# Side-chain preferences of a minibinder against a bacterial cysteine hydrolase

The surface that the binder covers on this bacterial cysteine hydrolase consists mostly of loops, with smaller contributions from helices and a strand. It mixes nonpolar side chains with polar and charged ones.

The target sequence is: MNENTALVIIDMQNAMFQELNPVYNGERLLNIINRLIEKARESGALIIFVQHEAGVGKPLERGSVGWKLNSSLHRQEEDLIIEKKTPDSFYKTKLNEVLQQRNIQKLILAGIQTEACVDTTCRGAFSHGYDVMLVKDGHSTWDSTGLTASQIIAHHNNVLRWFADVKDAEEIV

The starting design, a three-helix minibinder of 75 residues, is: MVEELKELVRKAYNRLLQLQFDDDEEDAEDIAYMTRLYYQMYEALKKGDYEKFFKLLDEYEKAYNEYEEKVAKRQ

Predicted starting complex, target first:
């Protein structure tokens, strides 16, 4: 990582970590992401948290407990927050403007959900011309549509290689 | 038995997470209502109030089925 790299952390919000239904391997995911944050700070990389906002009464309603970024994240005041209303972190957001203003060429992606916001943002980043790295063990989801969370994660780590380098967090310097 | 009730809560929540991407204003009140029922079910389960839990679960499932019928008619 360097000053032309951005670590983009997608939707690590409290609604994803409810006590009875946390995201698959949520504690492990938080630990991996916090190590990536530490590496990014040491290398001068830009740190961006993408925060999803949903409508009134929904779990991710703006201002709700569920909408807030998880307090276990090693966030600092200088870190950027990009708000979004769709799975695509680029669509109708300031993300691309911020990346261009900071001369970012490489994106490192982690977060939630593997098959929704992570998938969409990964493909969007590729289409916007960025060099994309997906953290292989840095995204997660829930069981859905007859598939386990681990099956969904493994499938996406394979198919998203069309758009990104897929590497374990340990391999990222 | 409690693990089976937790699974019902998990399924209810997973539905609501998927509905976060429903941006149709016509559905907003339905989804908000189901979300409130979910949090009440969660609280009832934590307190061990199983009578209240199953009552809220019935209301939630009714609301969810009505929501799905509305969406199906639009398609």
């Amino acid at each position: 990582m360097n000053e032309n790299t951005a670590l983009v952390i997608i939707d690590m919000q409290n609604a994803m970590f409810q006590e009875l239904n946390p995201v698959y391997n949520g504690e492990r995911l938080l630990n991996i992401i916090n190590r990536l944050i530490e590496k990014a700070r040491e290398s001068g990389a830009l740190i961006i948290f993408v925060q999803h906002e949903a409508g009134v009464g929904k779990p991710l309603e703006r201002g709700s407990v569920g909408w807030k970024l998880n307090s276990s994240l090693h966030r600092q005041e200088e870190d950027l927050i990009i708000e979004k209303k769709t799975p695509d972190s680029f669509y109708k957001t300031k993300l691309n403007e911020v990346l261009q203003q900071r001369n970012i060429q490489k994106l490192i992606l982690a977060g939630i959900q593997t098959e929704a916001c992570v998938d969409t943002t990964c493909r969007g980043a590729f289409s916007h011309g960025y060099d994309v790295m997906l953290v292989k063990d840095g995204h997660s989801t829930w069981d859905s549509t007859g598939l386990t969370a681990s099956q969904i994660i493994a499938h996406h780590n394979n198919v998203l290689r069309w758009f990104a380098d897929v590497k374990d967090a340990e391999e990222i310097v | 038995m409690v693990e089976e009730l937790k699974e019902l809560v998990r399924k209810a929540y997973n539905r609501l997470l998927q509905l976060q991407f429903d941006d149709d204003e016509e559905d907003a009140e339905d989804i908000a209502y189901m979300t409130r029922l979910y949090y009440q079910m969660y609280e009832a389960l934590k307190k061990g109030d199983y009578e209240k839990f199953f009552k809220l679960l019935d209301e939630y499932e009714k609301a969810y089925n009505e929501y799905e019928e509305k969406v199906a008619k639009r398609q």

All structures and effects described here are computed predictions, untested by experiment. Each variant is compared with its parent, the best design up to that point. The starting design has no reliably defined position on the target.

## 1. Positions 20 and 63

Arginine in place of Gln20, with valine in place of Ala63, is predicted to boost binding, and this variant becomes the parent. The binder now settles onto the target. Its Arg20, in helix 1, lies against target His52 and Leu60 and hydrogen-bonds to target Gln113, a combination suited to a long chain with a polar tip. Binder Val63, in helix 3, makes no lasting contact, although the mutations' separate contributions are unresolved.

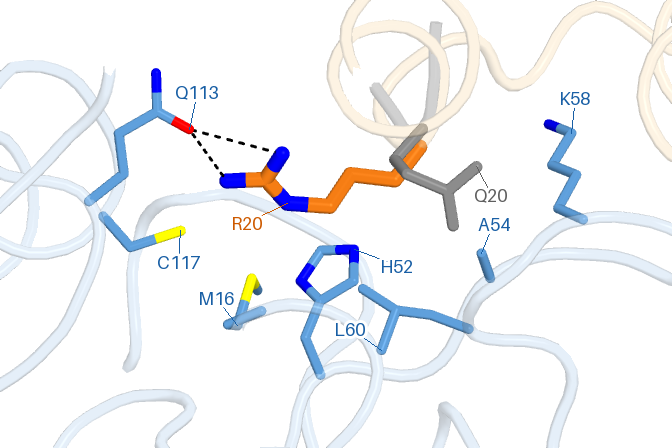
Arginine in place of Gln20 near target His52, Leu60 and Gln113, with the old side chain gray, the new one orange and target residues blue. Only one of the repeated predictions is pictured each time, with dashes for its possible hydrogen bonds; the description keeps to bonds found in a majority of the models.

## 2. Positions 16 and 18

Tyrosine in place of Leu16 and serine in place of Gln18 are together predicted to diminish binding, so the parent stands. The original helix 1 residues respectively rest on target Pro59 and hydrogen-bond to target Gln113, whereas the variant cannot be placed reliably. Added bulk, shorter reach or both may be responsible.

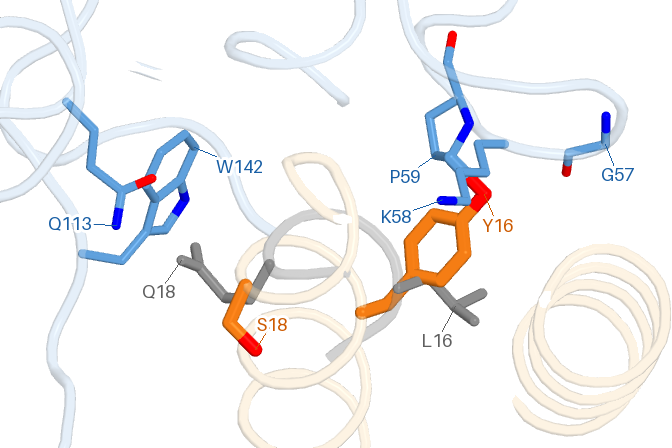
Tyrosine in place of Leu16 and serine in place of Gln18, near target Pro59 and Gln113.

## 3. Position 22

Proline in place of Asp22 is predicted to diminish binding sharply and is discarded. The backbone of this binder loop residue hydrogen-bonds to target Lys58 in the parent, but the variant's placement is uncertain. Proline restricts the backbone and lacks an amide hydrogen, either of which could disrupt that arrangement.

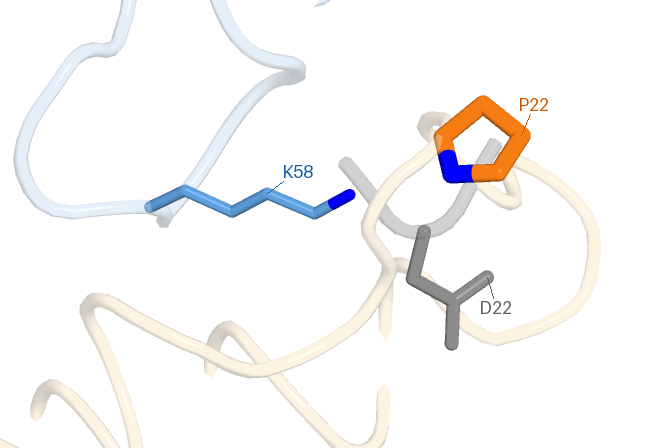
Proline in place of Asp22, overlaid on the parent's pose beside target Lys58.

## 4. Position 17

Tyrosine in place of Leu17 is predicted to diminish binding and is not kept. The leucine, in helix 1, nestles against target Met16 and Trp142, and the variant has no well-defined binding mode. This nonpolar patch may accommodate a larger, hydroxyl-bearing ring poorly.

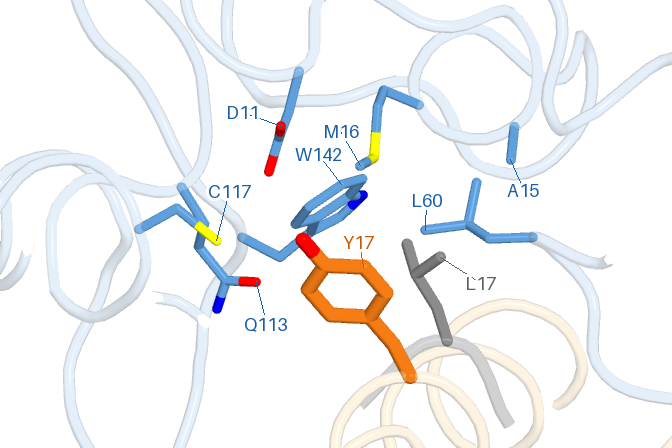
Tyrosine in place of Leu17, near target Met16 and Trp142.

## 5. Position 22

Valine in place of Asp22 is predicted to boost binding and is carried forward. Valine preserves the backbone hydrogen bond to target Lys58, so that bond needs no acidic side chain. Binder Tyr13 gains contact with target Asn21, and binder Thr35 with target Lys58 and Pro59, while binder Arg10 loses a hydrogen bond to the backbone of target Leu20. The benefit may come from this reseating.

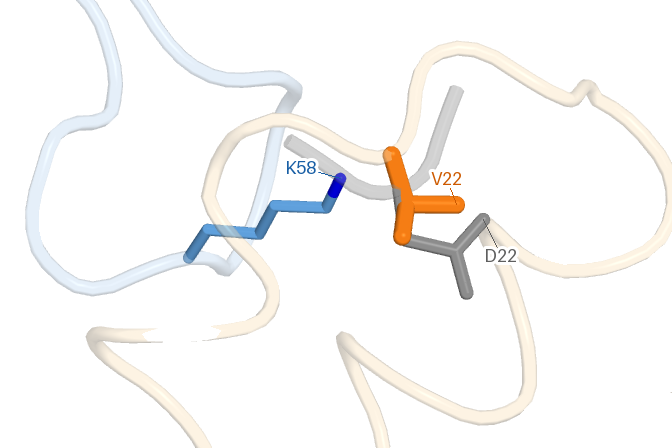
Valine in place of Asp22, beside target Lys58.

## 6. Position 20

With tyrosine in place of Arg20, predicted binding is greatly diminished, and the parent is retained. Arginine's contacts with target His52, Leu60 and Gln113 give way to an uncertain placement of the whole binder. A rigid, neutral ring probably cannot reproduce arginine's flexible reach and hydrogen bonding.

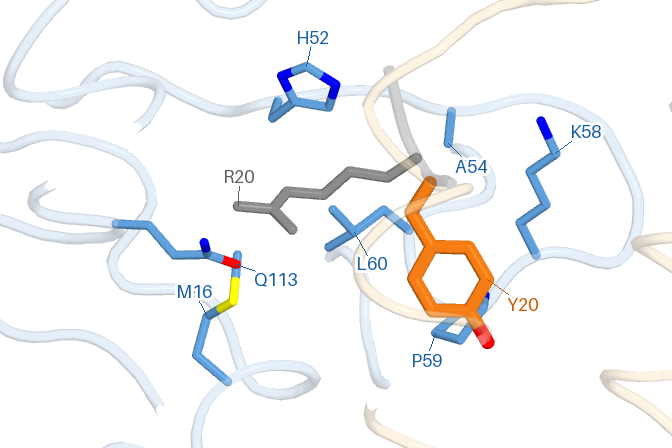
Tyrosine in place of Arg20, near target His52, Leu60 and Gln113.

## 7. Position 14

Glutamine in place of Asn14 is predicted to boost binding, giving a new parent. The asparagine, in helix 1, only grazes target Asn21, Trp142 and Asp143. Glutamine hydrogen-bonds to the first and packs against the second, apparently because its extra methylene brings the amide within reach.

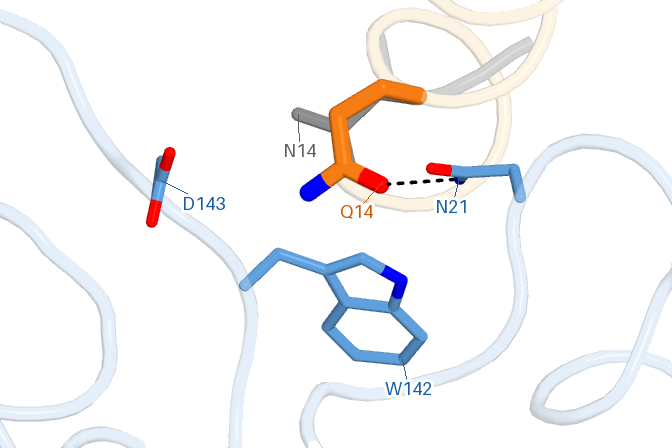
Glutamine in place of Asn14, near target Asn21, Trp142 and Asp143.

## 8. Positions 38 and 55

Tryptophan in place of Tyr38, paired with glutamate in place of Lys55, is predicted to boost binding, and both are kept. In helix 2, tyrosine's hydrogen bond to target Gln18 is exchanged for packing by the broader indole, and binder Tyr42 gains packing against target Glu19. Position 55, in helix 3, has no persistent contact before or after. Better packing is a plausible explanation, but an effect of the charge reversal cannot be excluded.

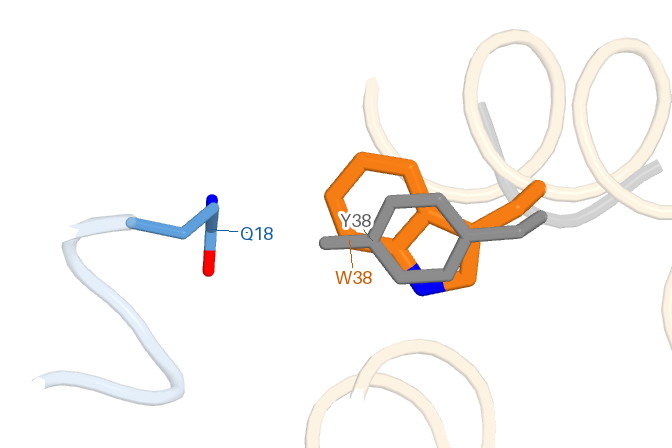
Tryptophan in place of Tyr38, beside target Gln18.

## 9. Positions 14, 38 and 42

Asparagine in place of Gln14, tyrosine in place of Trp38 and alanine in place of Tyr42 are jointly predicted to diminish binding severely, and none is kept. Binder Asn14 and Tyr38 hydrogen-bond to target Asn21 and Gln18, respectively, but lack the parent's packing. Alanine gives up tyrosine's hydrogen bond and packing with target Glu19 and only brushes target Leu20. Binder Lys6 also leaves that leucine, and binder Arg10 loses its hydrogen bond to target Asn21. Shrinking all three side chains probably loosens this region.

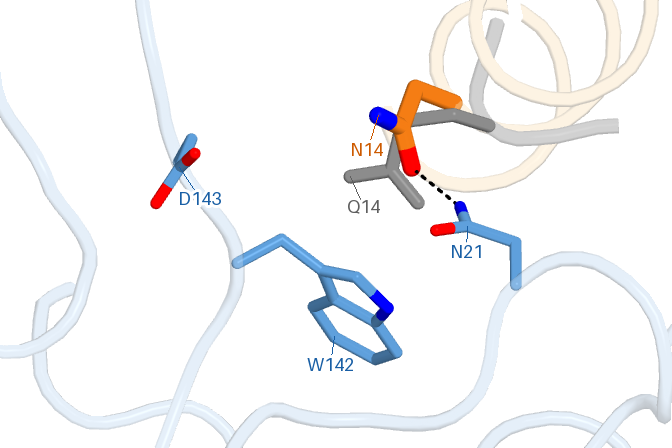
Asparagine in place of Gln14, near target Asn21 and Trp142.

## 10. Positions 10 and 42

Combining isoleucine in place of Arg10 with asparagine in place of Tyr42 is predicted to diminish binding greatly, leaving the parent unchanged. Isoleucine, in helix 1, still covers target Leu20 and Asn21 but cannot supply arginine's hydrogen bond to the latter. The new asparagine loses target Glu19 and scarcely reaches target Gln18 and Leu20. Binder Lys6, Tyr13 and Gln14 also lose interactions, suggesting that this target loop favors long side chains with polar ends.

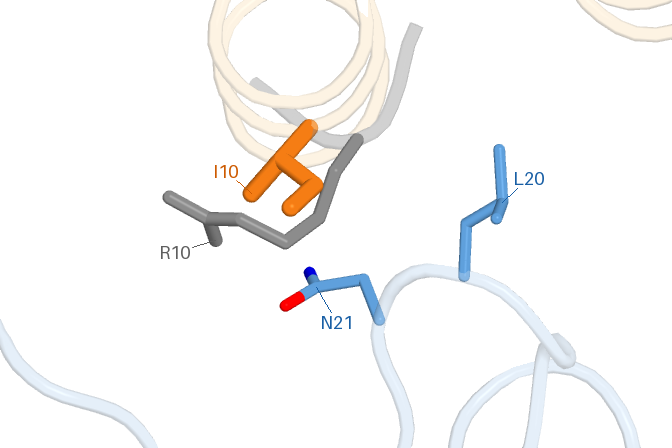
Isoleucine in place of Arg10, beside target Leu20 and Asn21.

## 11. Positions 8, 9 and 33

Isoleucine in place of Leu8, alanine in place of Val9 and glutamate in place of Tyr33 are together predicted to boost binding, and all enter the parent. Positions 8 (helix 1) and 33 (helix 2) make no sustained contact in either design, and alanine merely skims target Leu20, against which valine packs. Binder Leu19 gains a backbone hydrogen bond to target Lys58, but the mutated residues' own contacts do not explain the improvement.

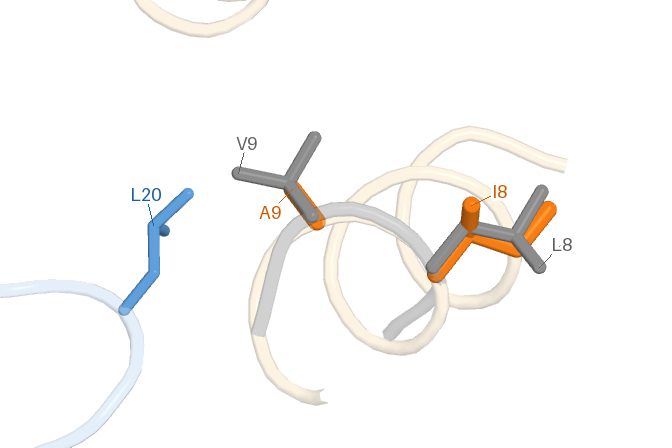
Alanine in place of Val9 and isoleucine in place of Leu8, near target Leu20.

## 12. Positions 10 and 19

Tryptophan in place of both Arg10 and Leu19 is predicted to diminish binding steeply, and the variant is set aside. In the parent's helix 1, the arginine engages target Leu20 and Asn21, and the leucine engages target Lys58. The variant finds no dependable orientation, perhaps because one or both indoles are too bulky.

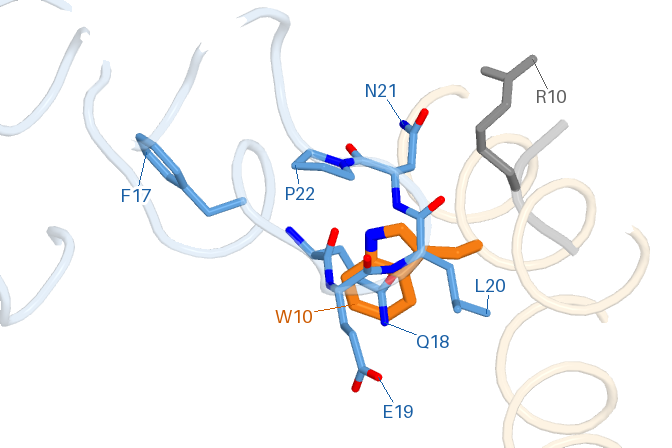
Tryptophan in place of Arg10, overlaid on the parent's pose near target Leu20 and Asn21.

## 13. Position 18

Aspartate in place of binder Gln18 is predicted to boost binding and is adopted. Glutamine's hydrogen bond to target Gln113 disappears, and aspartate makes no stable contact, but neighboring binder Leu17 now reaches target Leu60. The lost bond appears dispensable, and the shorter side chain may let helix 1 pack more closely.

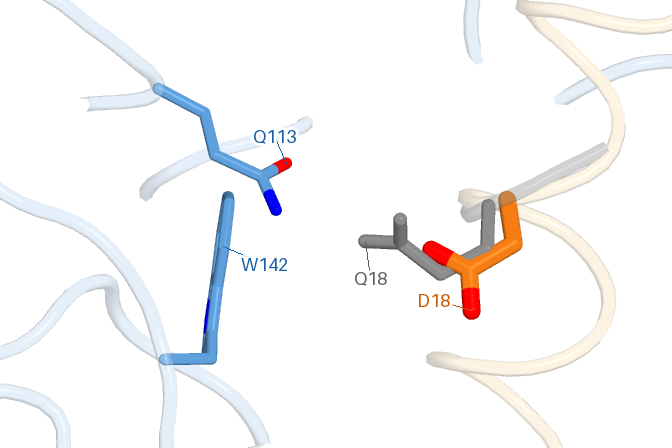
Aspartate in place of binder Gln18, near target Gln113 and Trp142.

## 14. Positions 19 and 32

With glutamine in place of Leu19 and phenylalanine in place of Ala32, predicted binding is sharply diminished, and neither is retained. Glutamine keeps leucine's packing and backbone hydrogen bond with target Lys58. Phenylalanine, in helix 2, rests on target Gly57, which alanine hardly reaches. These contacts do not account for the decline.

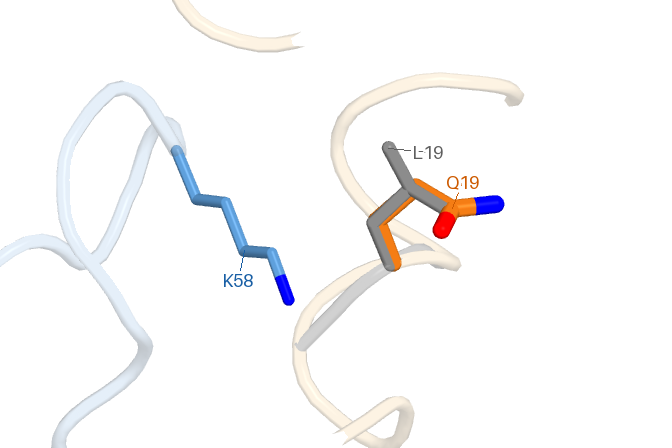
Glutamine in place of Leu19, beside target Lys58.

## 15. Positions 13 and 19

Histidine in place of Tyr13, with tryptophan in place of Leu19, is predicted to diminish binding, so the parent remains. Histidine, in helix 1, adds a hydrogen bond to target Asn21 but loses target Pro59. Tryptophan nearly disengages from target Lys58, whose salt bridge with binder Asp24 also breaks. Binder Leu17 and Arg20 lose interactions too, and these losses seem to outweigh new contacts with target Trp142 and Gly57.

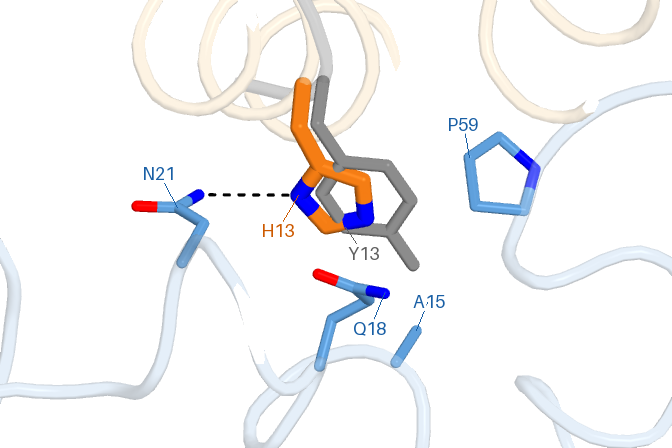
Histidine in place of Tyr13, near target Gln18, Asn21 and Pro59.

## 16. Position 20

Methionine in place of Arg20 is predicted to diminish binding greatly and is dropped. It keeps contact with target Leu60 but loses packing against target Met16 and His52, the backbone hydrogen bond with that histidine, and the bond to target Gln113. Binder Leu17 and Leu19 also lose interactions, while helix 2 gains contact with target Gly57 and Lys58. Flexibility without arginine's charged tip appears insufficient.

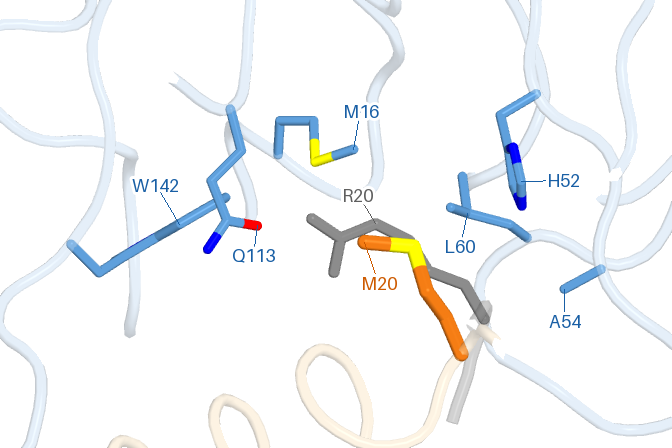
Methionine in place of Arg20, near target His52, Leu60 and Gln113.

## 17. Position 20

Tryptophan in place of Arg20 is predicted to diminish binding severely and is not carried forward. The indole lies against target Met16, Leu60 and Cys117, and a backbone hydrogen bond forms with target Lys58, but the bonds to target His52 and Gln113 vanish. Other contacts shift as they do with methionine. Nonpolar packing seemingly cannot replace arginine's polar interactions.

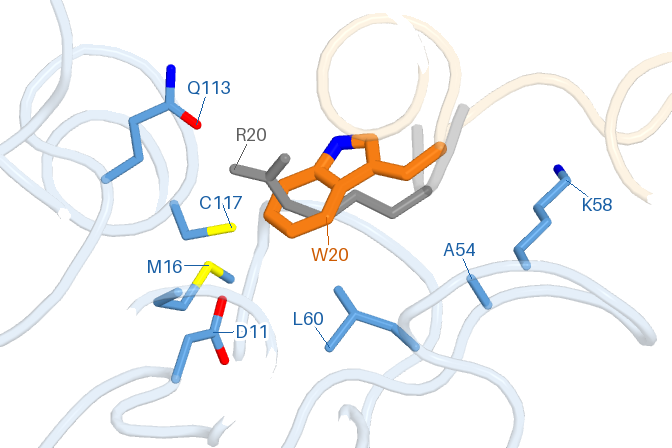
Tryptophan in place of Arg20, near target Met16, Leu60 and Cys117.

## What the predictions favor

The best design overall is variant 13, which is predicted to bind far better than the starting design and has a confidently modelled interface.

Its sequence is: MVEELKEIARKAYQRLLDLRFVDDEEDAEDIAEMTRLWYQMYEALKKGDYEKFFELLDEYEKVYNEYEEKVAKRQ

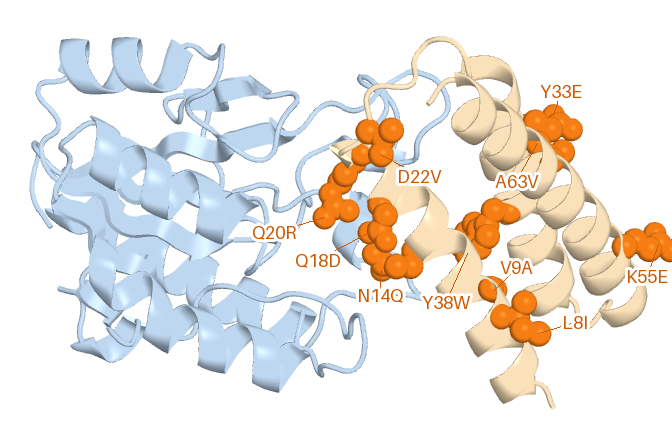
The final complex, with the target pale blue, the binder pale orange and side chains that differ from the start as orange spheres.

The predictions favor an interface carried mainly by binder helix 1. Arginine is preferred at position 20, where it combines packing with hydrogen bonds to target His52 and Gln113. Binder Leu16 and Leu17 cover the nonpolar surface of target Met16, Pro59, Leu60 and Trp142. Binder Phe21, never varied, lies against target His52, Pro87, Ala116 and Cys117.

The target loop from Gln18 to Asn21 is best matched by long polar side chains at binder positions 10 and 14 and large aromatics at 13, 38 and 42. Target Lys58 is held by backbone hydrogen bonds with binder Leu19 and Val22 and a salt bridge with binder Asp24.

The predictions disfavor tyrosine, methionine or tryptophan at binder position 20, tyrosine at 17 and proline at 22. More tentatively, since the evidence comes from combined mutations, they also disfavor shrinking binder Tyr42 or replacing binder Arg10 or Leu19.